Q: What surface does this antibody Fv cover on its target, a putative decoration protein?

A: It covers a patch of strands and loops with a short acidic stretch of helix, offering aromatic and aliphatic side chains as well as exposed backbone.

Q: Here is the target sequence: MAITEVFTHKQPLGNSDPAHTAYGPGELTASTPAMTPLMLDATSGKLTVWDGAHAGAATGILAVTADQNSAELAFYKSGSFRIEDVLWPSAVTDENIKRNAFAGTAISIV

And here is the starting design: VH: QVQLQESGPGLVKPSETLSLTCTVSGFSGSNYNVHWVRQAPGKGLEWLGVIDSNGLTNYNTPFTSRLTISVDTSKNQFSLKLSSVTAADTAVYYCAGTKSGAFAHWGQGTLVTVSS VL: EIVLTQSPDFQSVTPKEKVTITCRASQSVREYLHWYQQKPDQSPKLLIKHANELESGIPSRFSGSGSGTDFTLTINSLEAEDAATYYCQQNMSNPYTFGQGTKLEIK

Folding the sequences together gives this model.
Amino acid sequence: MAITEVFTHKQPLGNSDPAHTAYGPGELTASTPAMTPLMLDATSGKLTVWDGAHAGAATGILAVTADQNSAELAFYKSGSFRIEDVLWPSAVTDENIKRNAFAGTAISIV
Amino acid sequence: QVQLQESGPGLVKPSETLSLTCTVSGFSGSNYNVHWVRQAPGKGLEWLGVIDSNGLTNYNTPFTSRLTISVDTSKNQFSLKLSSVTAADTAVYYCAGTKSGAFAHWGQGTLVTVSS
Amino acid sequence: EIVLTQSPDFQSVTPKEKVTITCRASQSVREYLHWYQQKPDQSPKLLIKHANELESGIPSRFSGSGSGTDFTLTINSLEAEDAATYYCQQNMSNPYTFGQGTKLEIK
Repeated sequence: MAITEVFTHKQPLGNSDPAHTAYGPGELTASTPAMTPLMLDATSGKLTVWDGAHAGAATGILAVTADQNSAELAFYKSGSFRIEDVLWPSAVTDENIKRNAFAGTAISIV
Repeated sequence: QVQLQESGPGLVKPSETLSLTCTVSGFSGSNYNVHWVRQAPGKGLEWLGVIDSNGLTNYNTPFTSRLTISVDTSKNQFSLKLSSVTAADTAVYYCAGTKSGAFAHWGQGTLVTVSS
Repeated sequence: EIVLTQSPDFQSVTPKEKVTITCRASQSVREYLHWYQQKPDQSPKLLIKHANELESGIPSRFSGSGSGTDFTLTINSLEAEDAATYYCQQNMSNPYTFGQGTKLEIK
């Protein structure tokens, strides 16, 4: 049965976008908490912790805490996430870098 | 502002299923996580598990066979079911939301007593 | 599982004094260590996240320090309303765990 929709025109951009979880090969080097930004290693093509060096290089957000023994990672590839809930690399202090970390992906930071 | 509120029966018989609901509001964005934490009377805090708004769960290992956490996003409601309860499951049950993995938002808690 | 051990379990303190509570982790949690205050019959309240980040709305008399395995919560000039139980918590590794708690009472 279809669910009754509630219309609102004033929702923030990305607020109603459902997050999609995917699974992919990982190469974490240490225990890594859920909500850590991820990127693809240029050599292996596997998921690793986002280095914080370039806006737009982050490709996902870790969905379930994992470690170096996790051959496969659950990660979000879409959705809107609160800037205060993401575990940004400690070297990343610039809000613009955070807000644009996932530029070009289906992930938005709100 | 983020708000969470637990509800459910305060008394459950041994061997039955404890069932609670957490109603949430004020989360911005399409993804957010709800955690369940409990506290036995006079004791410390124990993390039970987490669910995201898509229904992806992660449970504390001792509870994996008895615990089910679920979500109905159309109602902004998160449910906890703990089966086969004993007196050891008597506790105040909290639902909580996070900022960067820290529990920044807590419900008021609800006491569940398992009475034999 | 990462065990967090707090010291002391209990402390009776005079107002205006400095109070120090420690939390030791059984293995490194890096900076993923958080502190909570819980008053009787209340929910926990986040004080410090990531070892040393004061949460919005928390008085500046609270501070946190440490990394890796050794962490400290400091209350620089204790006030009567600070009588509570304090917990540390880590989210570095599953399962998330809490310290056993430190109860502070006012003399």

Numbering runs sequentially along each chain, without an antibody scheme. How should I take the results?

A: The structures and binding effects may be believable, but all are computed, not measured.

Q: What does heavy F27L+N31L do?

A: Heavy Phe27 rests on target Arg82, while heavy Asn31 lies against target Ala19, Tyr76 and Phe81 and pairs backbones with Ser80. The variant is predicted to diminish binding greatly, and no reliable pose emerges. Losing the ring or fitting leucine poorly at heavy 31 could be responsible.

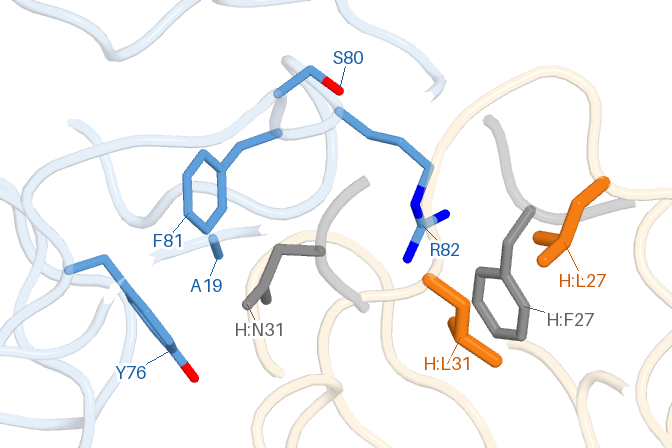
Heavy F27L+N31L is overlaid on the earlier pose, with old side chains gray, new ones orange, and target residues, including Phe81 and Arg82, blue. Throughout, dashed lines are the polar contacts of just the one model drawn; the text goes by what most predictions agree on, which may be fewer bonds.

Q: What about heavy N54V + light N94H?

A: Heavy Asn54 hydrogen-bonds to the backbone of target Ala19, and light Asn94 touches target Thr65. The result is a large predicted loss. With no dependable structure, neither swap can be singled out.

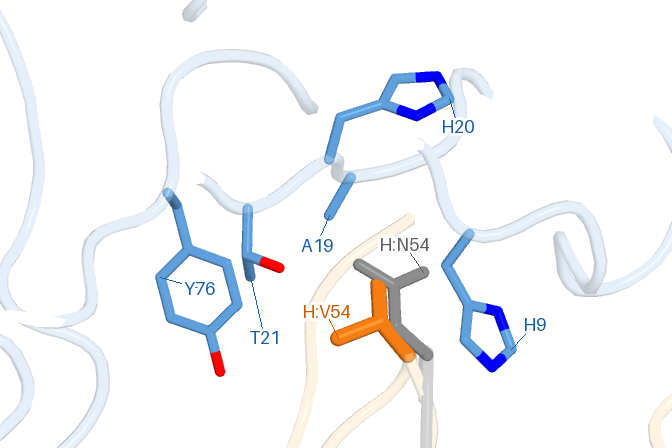
Heavy N54V appears near target Ala19, His20 and Thr21.

Q: And heavy K99P + light Y32R?

A: Heavy Lys99 grazes target Glu84 and Asp85, and light Tyr32 lies on target Pro33 and Leu87. This pair is computed to be highly unfavorable, leaving the placement uncertain. Arginine probably suits that nonpolar patch poorly, and proline may distort heavy CDR3.

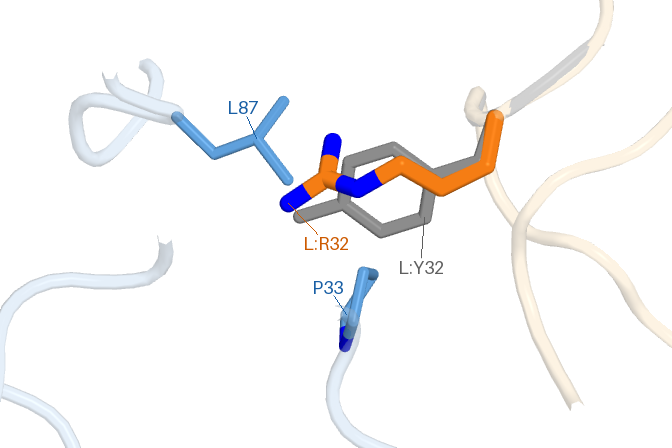
Light Y32R is overlaid on the earlier pose beside target Pro33 and Leu87.

Q: How does heavy K99H + light S93A fare?

A: Besides that lysine near the target's acids, it replaces light Ser93, which brushes target Ser31 and Thr65. It is far less likely to bind, by the model. Its contacts are unresolved, but a mostly neutral histidine might forfeit a useful charge attraction.

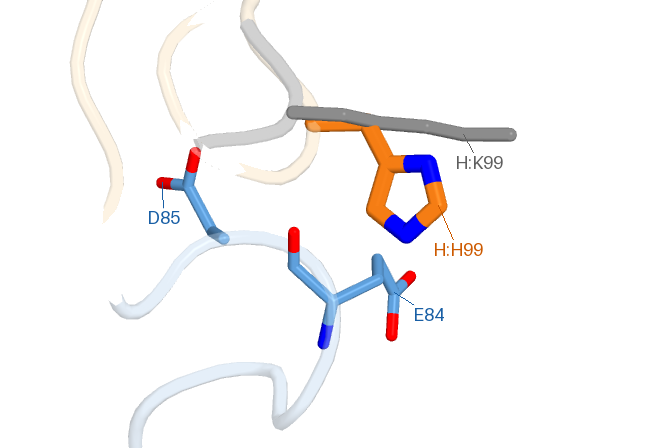
Heavy K99H is overlaid on the earlier pose beside target Glu84 and Asp85.

Q: What happens with heavy S28Y+N58D?

A: Heavy Ser28 only skims target Arg82 and Val110, as heavy Asn58 does target Val64. There is a predicted gain, and this becomes the working design. Heavy Asp58 settles against Val64, while heavy Tyr28 just reaches target Leu13. Target Thr65 loses its contact with light Asn94 and gains a hydrogen bond from light Tyr96. A closer fit may explain the gain, though neither swap can take sole credit.

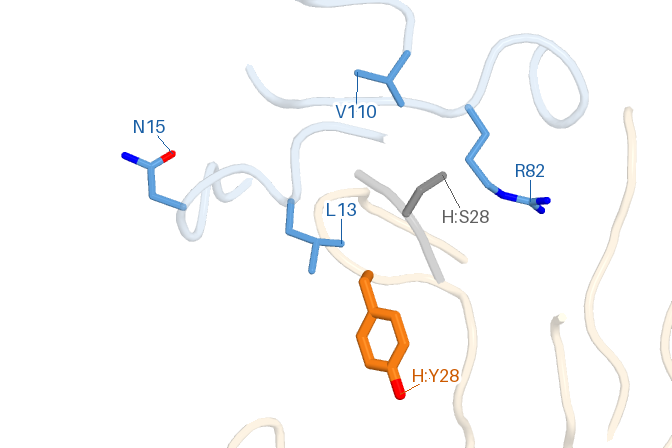
Heavy S28Y is shown with target Leu13, Arg82 and Val110.

Q: What of heavy N31V + light N91I?

A: Heavy Asn31 now hydrogen-bonds to the target backbone at Ala19 and Ser80 and touches Phe81. Light Asn91 scarcely meets target Pro33 and Leu87. The pair is predicted to boost binding, and both swaps carry forward. Heavy Val31 gives up those bonds but nestles among target Ala19, Tyr76 and Phe81, while light Ile91 stays peripheral. Heavy Ser30 gains contact with target Ala19 and Gly79, and heavy Thr98 loses its bond to target Asp85. Compact nonpolar packing may outweigh the lost bonds, although light Ile91 could also contribute.

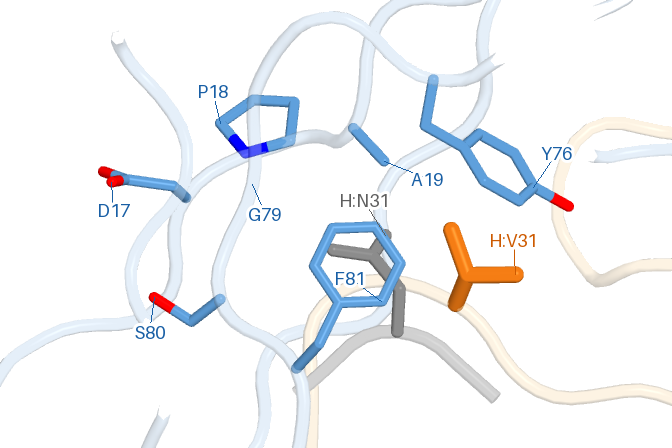
Heavy N31V sits among target Ala19, Tyr76, Ser80 and Phe81.

Q: How about heavy S100N + light S93E?

A: Heavy Ser100 bonds to the backbone of target Glu84 through both its hydroxyl and its own backbone. Light Ser93 still brushes target Ser31 and Thr65. A steep predicted loss follows, with no trustworthy pose. Asparagine may be too long for serine's close bonding, or the added glutamate may interfere.

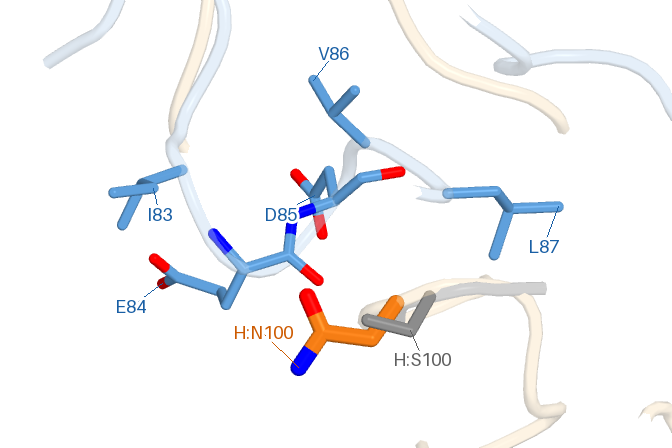
Heavy S100N is overlaid on the earlier pose near target Glu84, Asp85 and Leu87.

Q: And heavy D52P + light Y96P?

A: Heavy Asp52 hydrogen-bonds to target Tyr76, and light Tyr96 to target Thr65. Replacing both is computed to be strongly unfavorable. No clear pose forms, but prolines cannot supply those side-chain bonds and may also bend the loops.

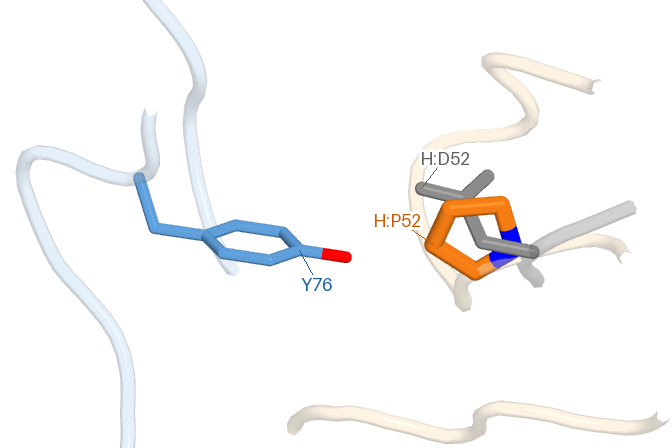
Heavy D52P is drawn beside target Tyr76.

Q: What does light I91L do alone?

A: Light Ile91 has only glancing contact with target Pro33 and Leu87. Even so, leucine is predicted to diminish binding sharply, and the placement becomes uncertain. The contacts do not explain this.

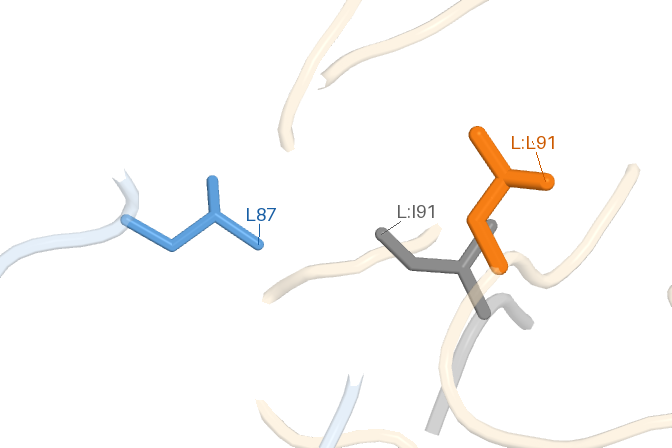
Light I91L appears next to target Leu87.

Q: What about heavy L56D + light S93T?

A: Heavy Leu56 leans on target Val64, and light Ser93 skims target Ser31 and Thr65. By the model, this variant is much less likely to bind. It lacks a reliable structure, though putting a charge against valine is a plausible cost.

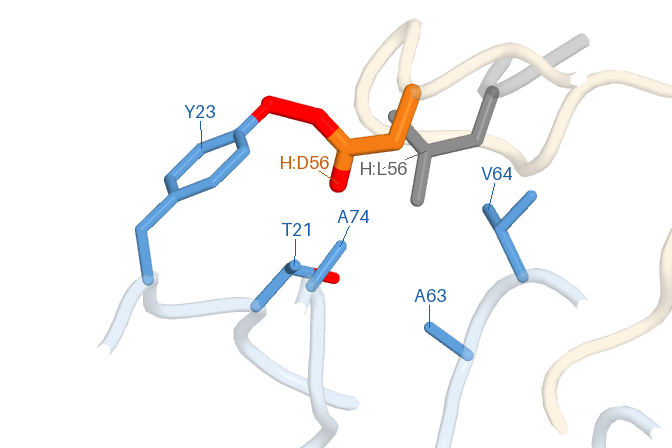
Heavy L56D is shown near target Tyr23, Ala63 and Val64.

Q: And heavy D52F by itself?

A: This replaces the aspartate bonded to target Tyr76, and brings a large predicted loss with no settled pose. The single swap shows that the position matters, perhaps because it needs a small hydrogen-bond acceptor.

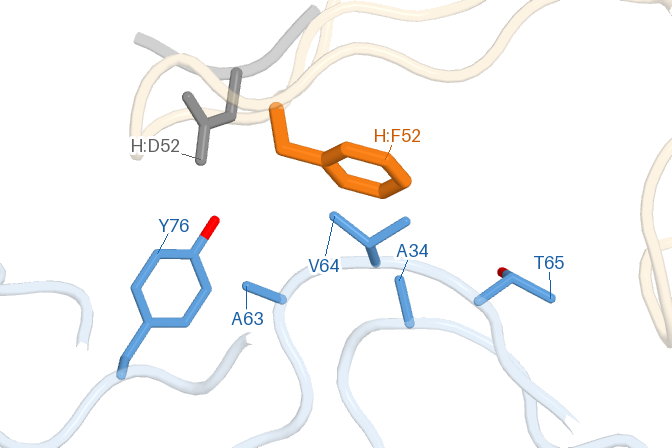
Heavy D52F is overlaid on the earlier pose near target Val64, Thr65 and Tyr76.

Q: How does heavy V31Y + light Y96H compare?

A: Heavy Val31 contacts target Ala19, Tyr76 and Phe81, and light Tyr96 bonds to target Thr65. The combination is computed to be unfavorable. In a shifted pose, heavy Tyr31 pairs backbones with target Ser80 but packs only against Phe81, and light His96 hardly reaches Thr65. Heavy Ser30 also loses contacts, though heavy Leu56 picks up target Ala63. Tyrosine may be too bulky, or histidine too short.

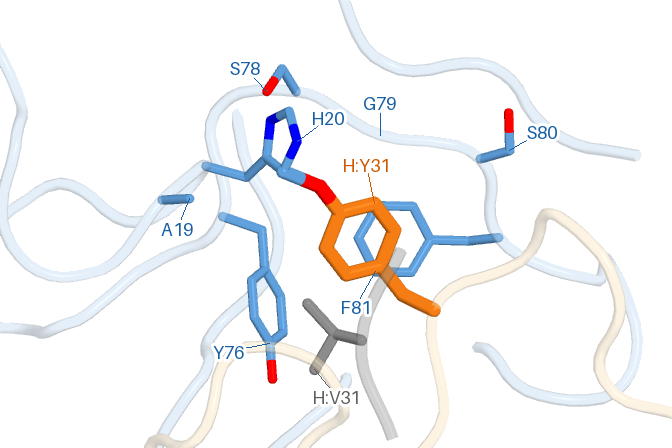
Heavy V31Y is drawn with target Ala19, Tyr76, Ser80 and Phe81.

Q: What happens with heavy N54Y?

A: Heavy Asn54 bonds to the backbone of target Ala19. The swap is predicted to boost binding greatly and joins the working design. Heavy Tyr54 itself holds no lasting contact, but the pose moves. Heavy Ser30 and Val31 gain backbone hydrogen bonds to target Ser80, heavy Asp52 presses against target Tyr76, and heavy Ser30 leaves target Ala19 and Gly79. The benefit seems indirect, and the asparagine's bond looks dispensable.

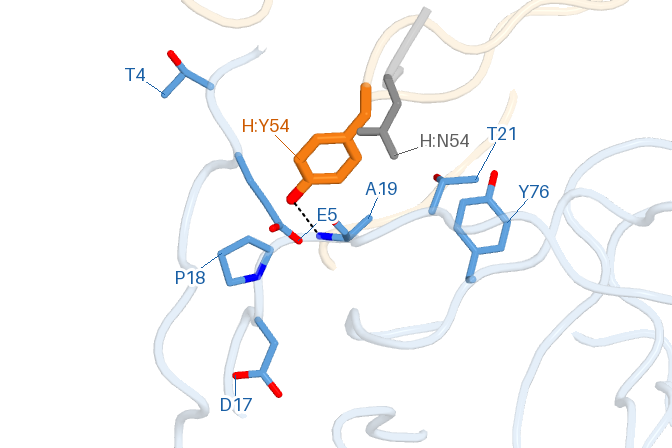
Heavy N54Y appears with target Ala19, Thr21 and Tyr76.

Q: What about heavy K99L?

A: Heavy Lys99 now lies against target Glu84. Leucine there is computed to be very unfavorable. It keeps that contact, but the pose changes and heavy Ser100 loses bonds to the backbone of target Asp85 and Val86, along with its packing against Leu87. The positive charge may hold this loop by the acids, which would also fit the proline and histidine variants.

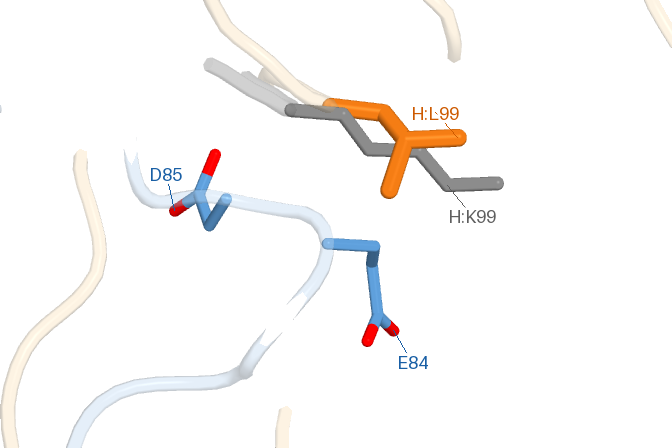
Heavy K99L sits beside target Glu84 and Asp85.

Q: And heavy F27V+D58S?

A: Heavy Phe27 rests on target Arg82, and heavy Asp58 on target Val64. The variant is less likely to bind, by the model. Heavy Val27 scarcely reaches Arg82, and the binder moves so that heavy Ser58 bonds to target Glu5, with heavy Thr57 and Thr64 meeting target Thr8 and Val6. These new contacts apparently fail to replace the old ones.

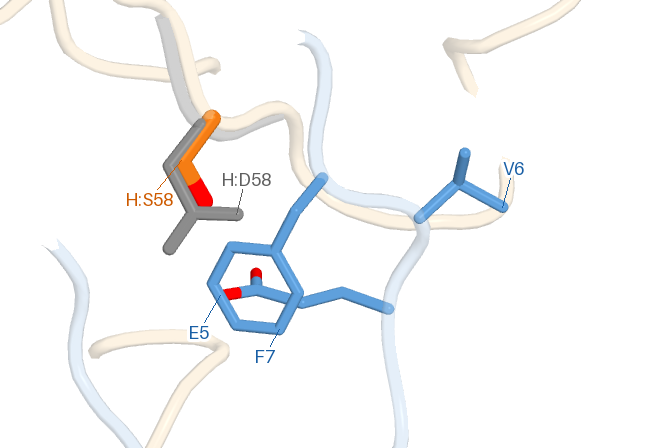
Heavy D58S is shown near target Glu5, Val6 and Phe7, with the old binder overlaid on the new pose.

Q: Which design comes out best overall?

A: The one carrying heavy S28Y+N31V+N54Y+N58D and light N91I, which shows a large predicted gain over the start and a confidently modelled interface.

Its sequence is: VH: QVQLQESGPGLVKPSETLSLTCTVSGFYGSVYNVHWVRQAPGKGLEWLGVIDSYGLTDYNTPFTSRLTISVDTSKNQFSLKLSSVTAADTAVYYCAGTKSGAFAHWGQGTLVTVSS VL: EIVLTQSPDFQSVTPKEKVTITCRASQSVREYLHWYQQKPDQSPKLLIKHANELESGIPSRFSGSGSGTDFTLTINSLEAEDAATYYCQQIMSNPYTFGQGTKLEIK

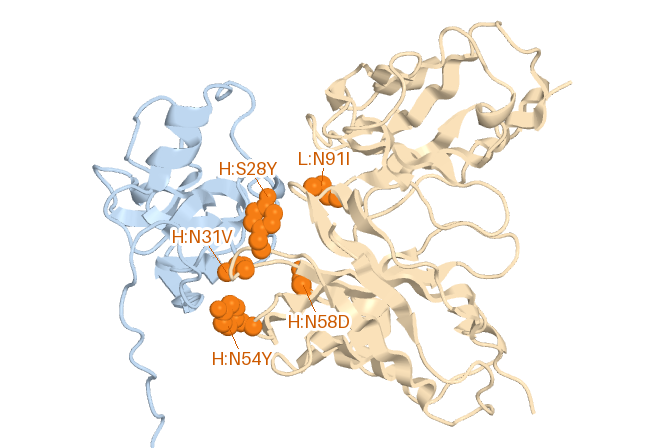
The whole complex shows the target in pale blue and the binder in pale orange, with side chains that differ from the start as orange spheres.

Q: So what does this target want from a binder?

A: The predictions favor backbone pairing at two sites: heavy Ser30 and Val31 with target Ser80, and a small heavy Ser100 with target Glu84 and Asp85, supported by a positive heavy Lys99. They also favor hydrogen bonds from heavy Asp52 to target Tyr76 and from light Tyr96 to target Thr65.

Around these, they favor rings at heavy 27 and 28 against target Arg82, and at light 32 against target Pro33 and Leu87. Compact valine appears to suit heavy 31 by target Tyr76 and Phe81, as leucine does heavy 56 by target Val64, though these packing preferences all rest on paired swaps. Heavy Tyr54 and light Ile91 are worth keeping despite little direct contact.

The predictions argue against neutralizing heavy 99 or putting a bulky nonpolar ring at heavy 52 and, less certainly, against new prolines in the contact loops and charges in place of heavy Leu56 or light Tyr32.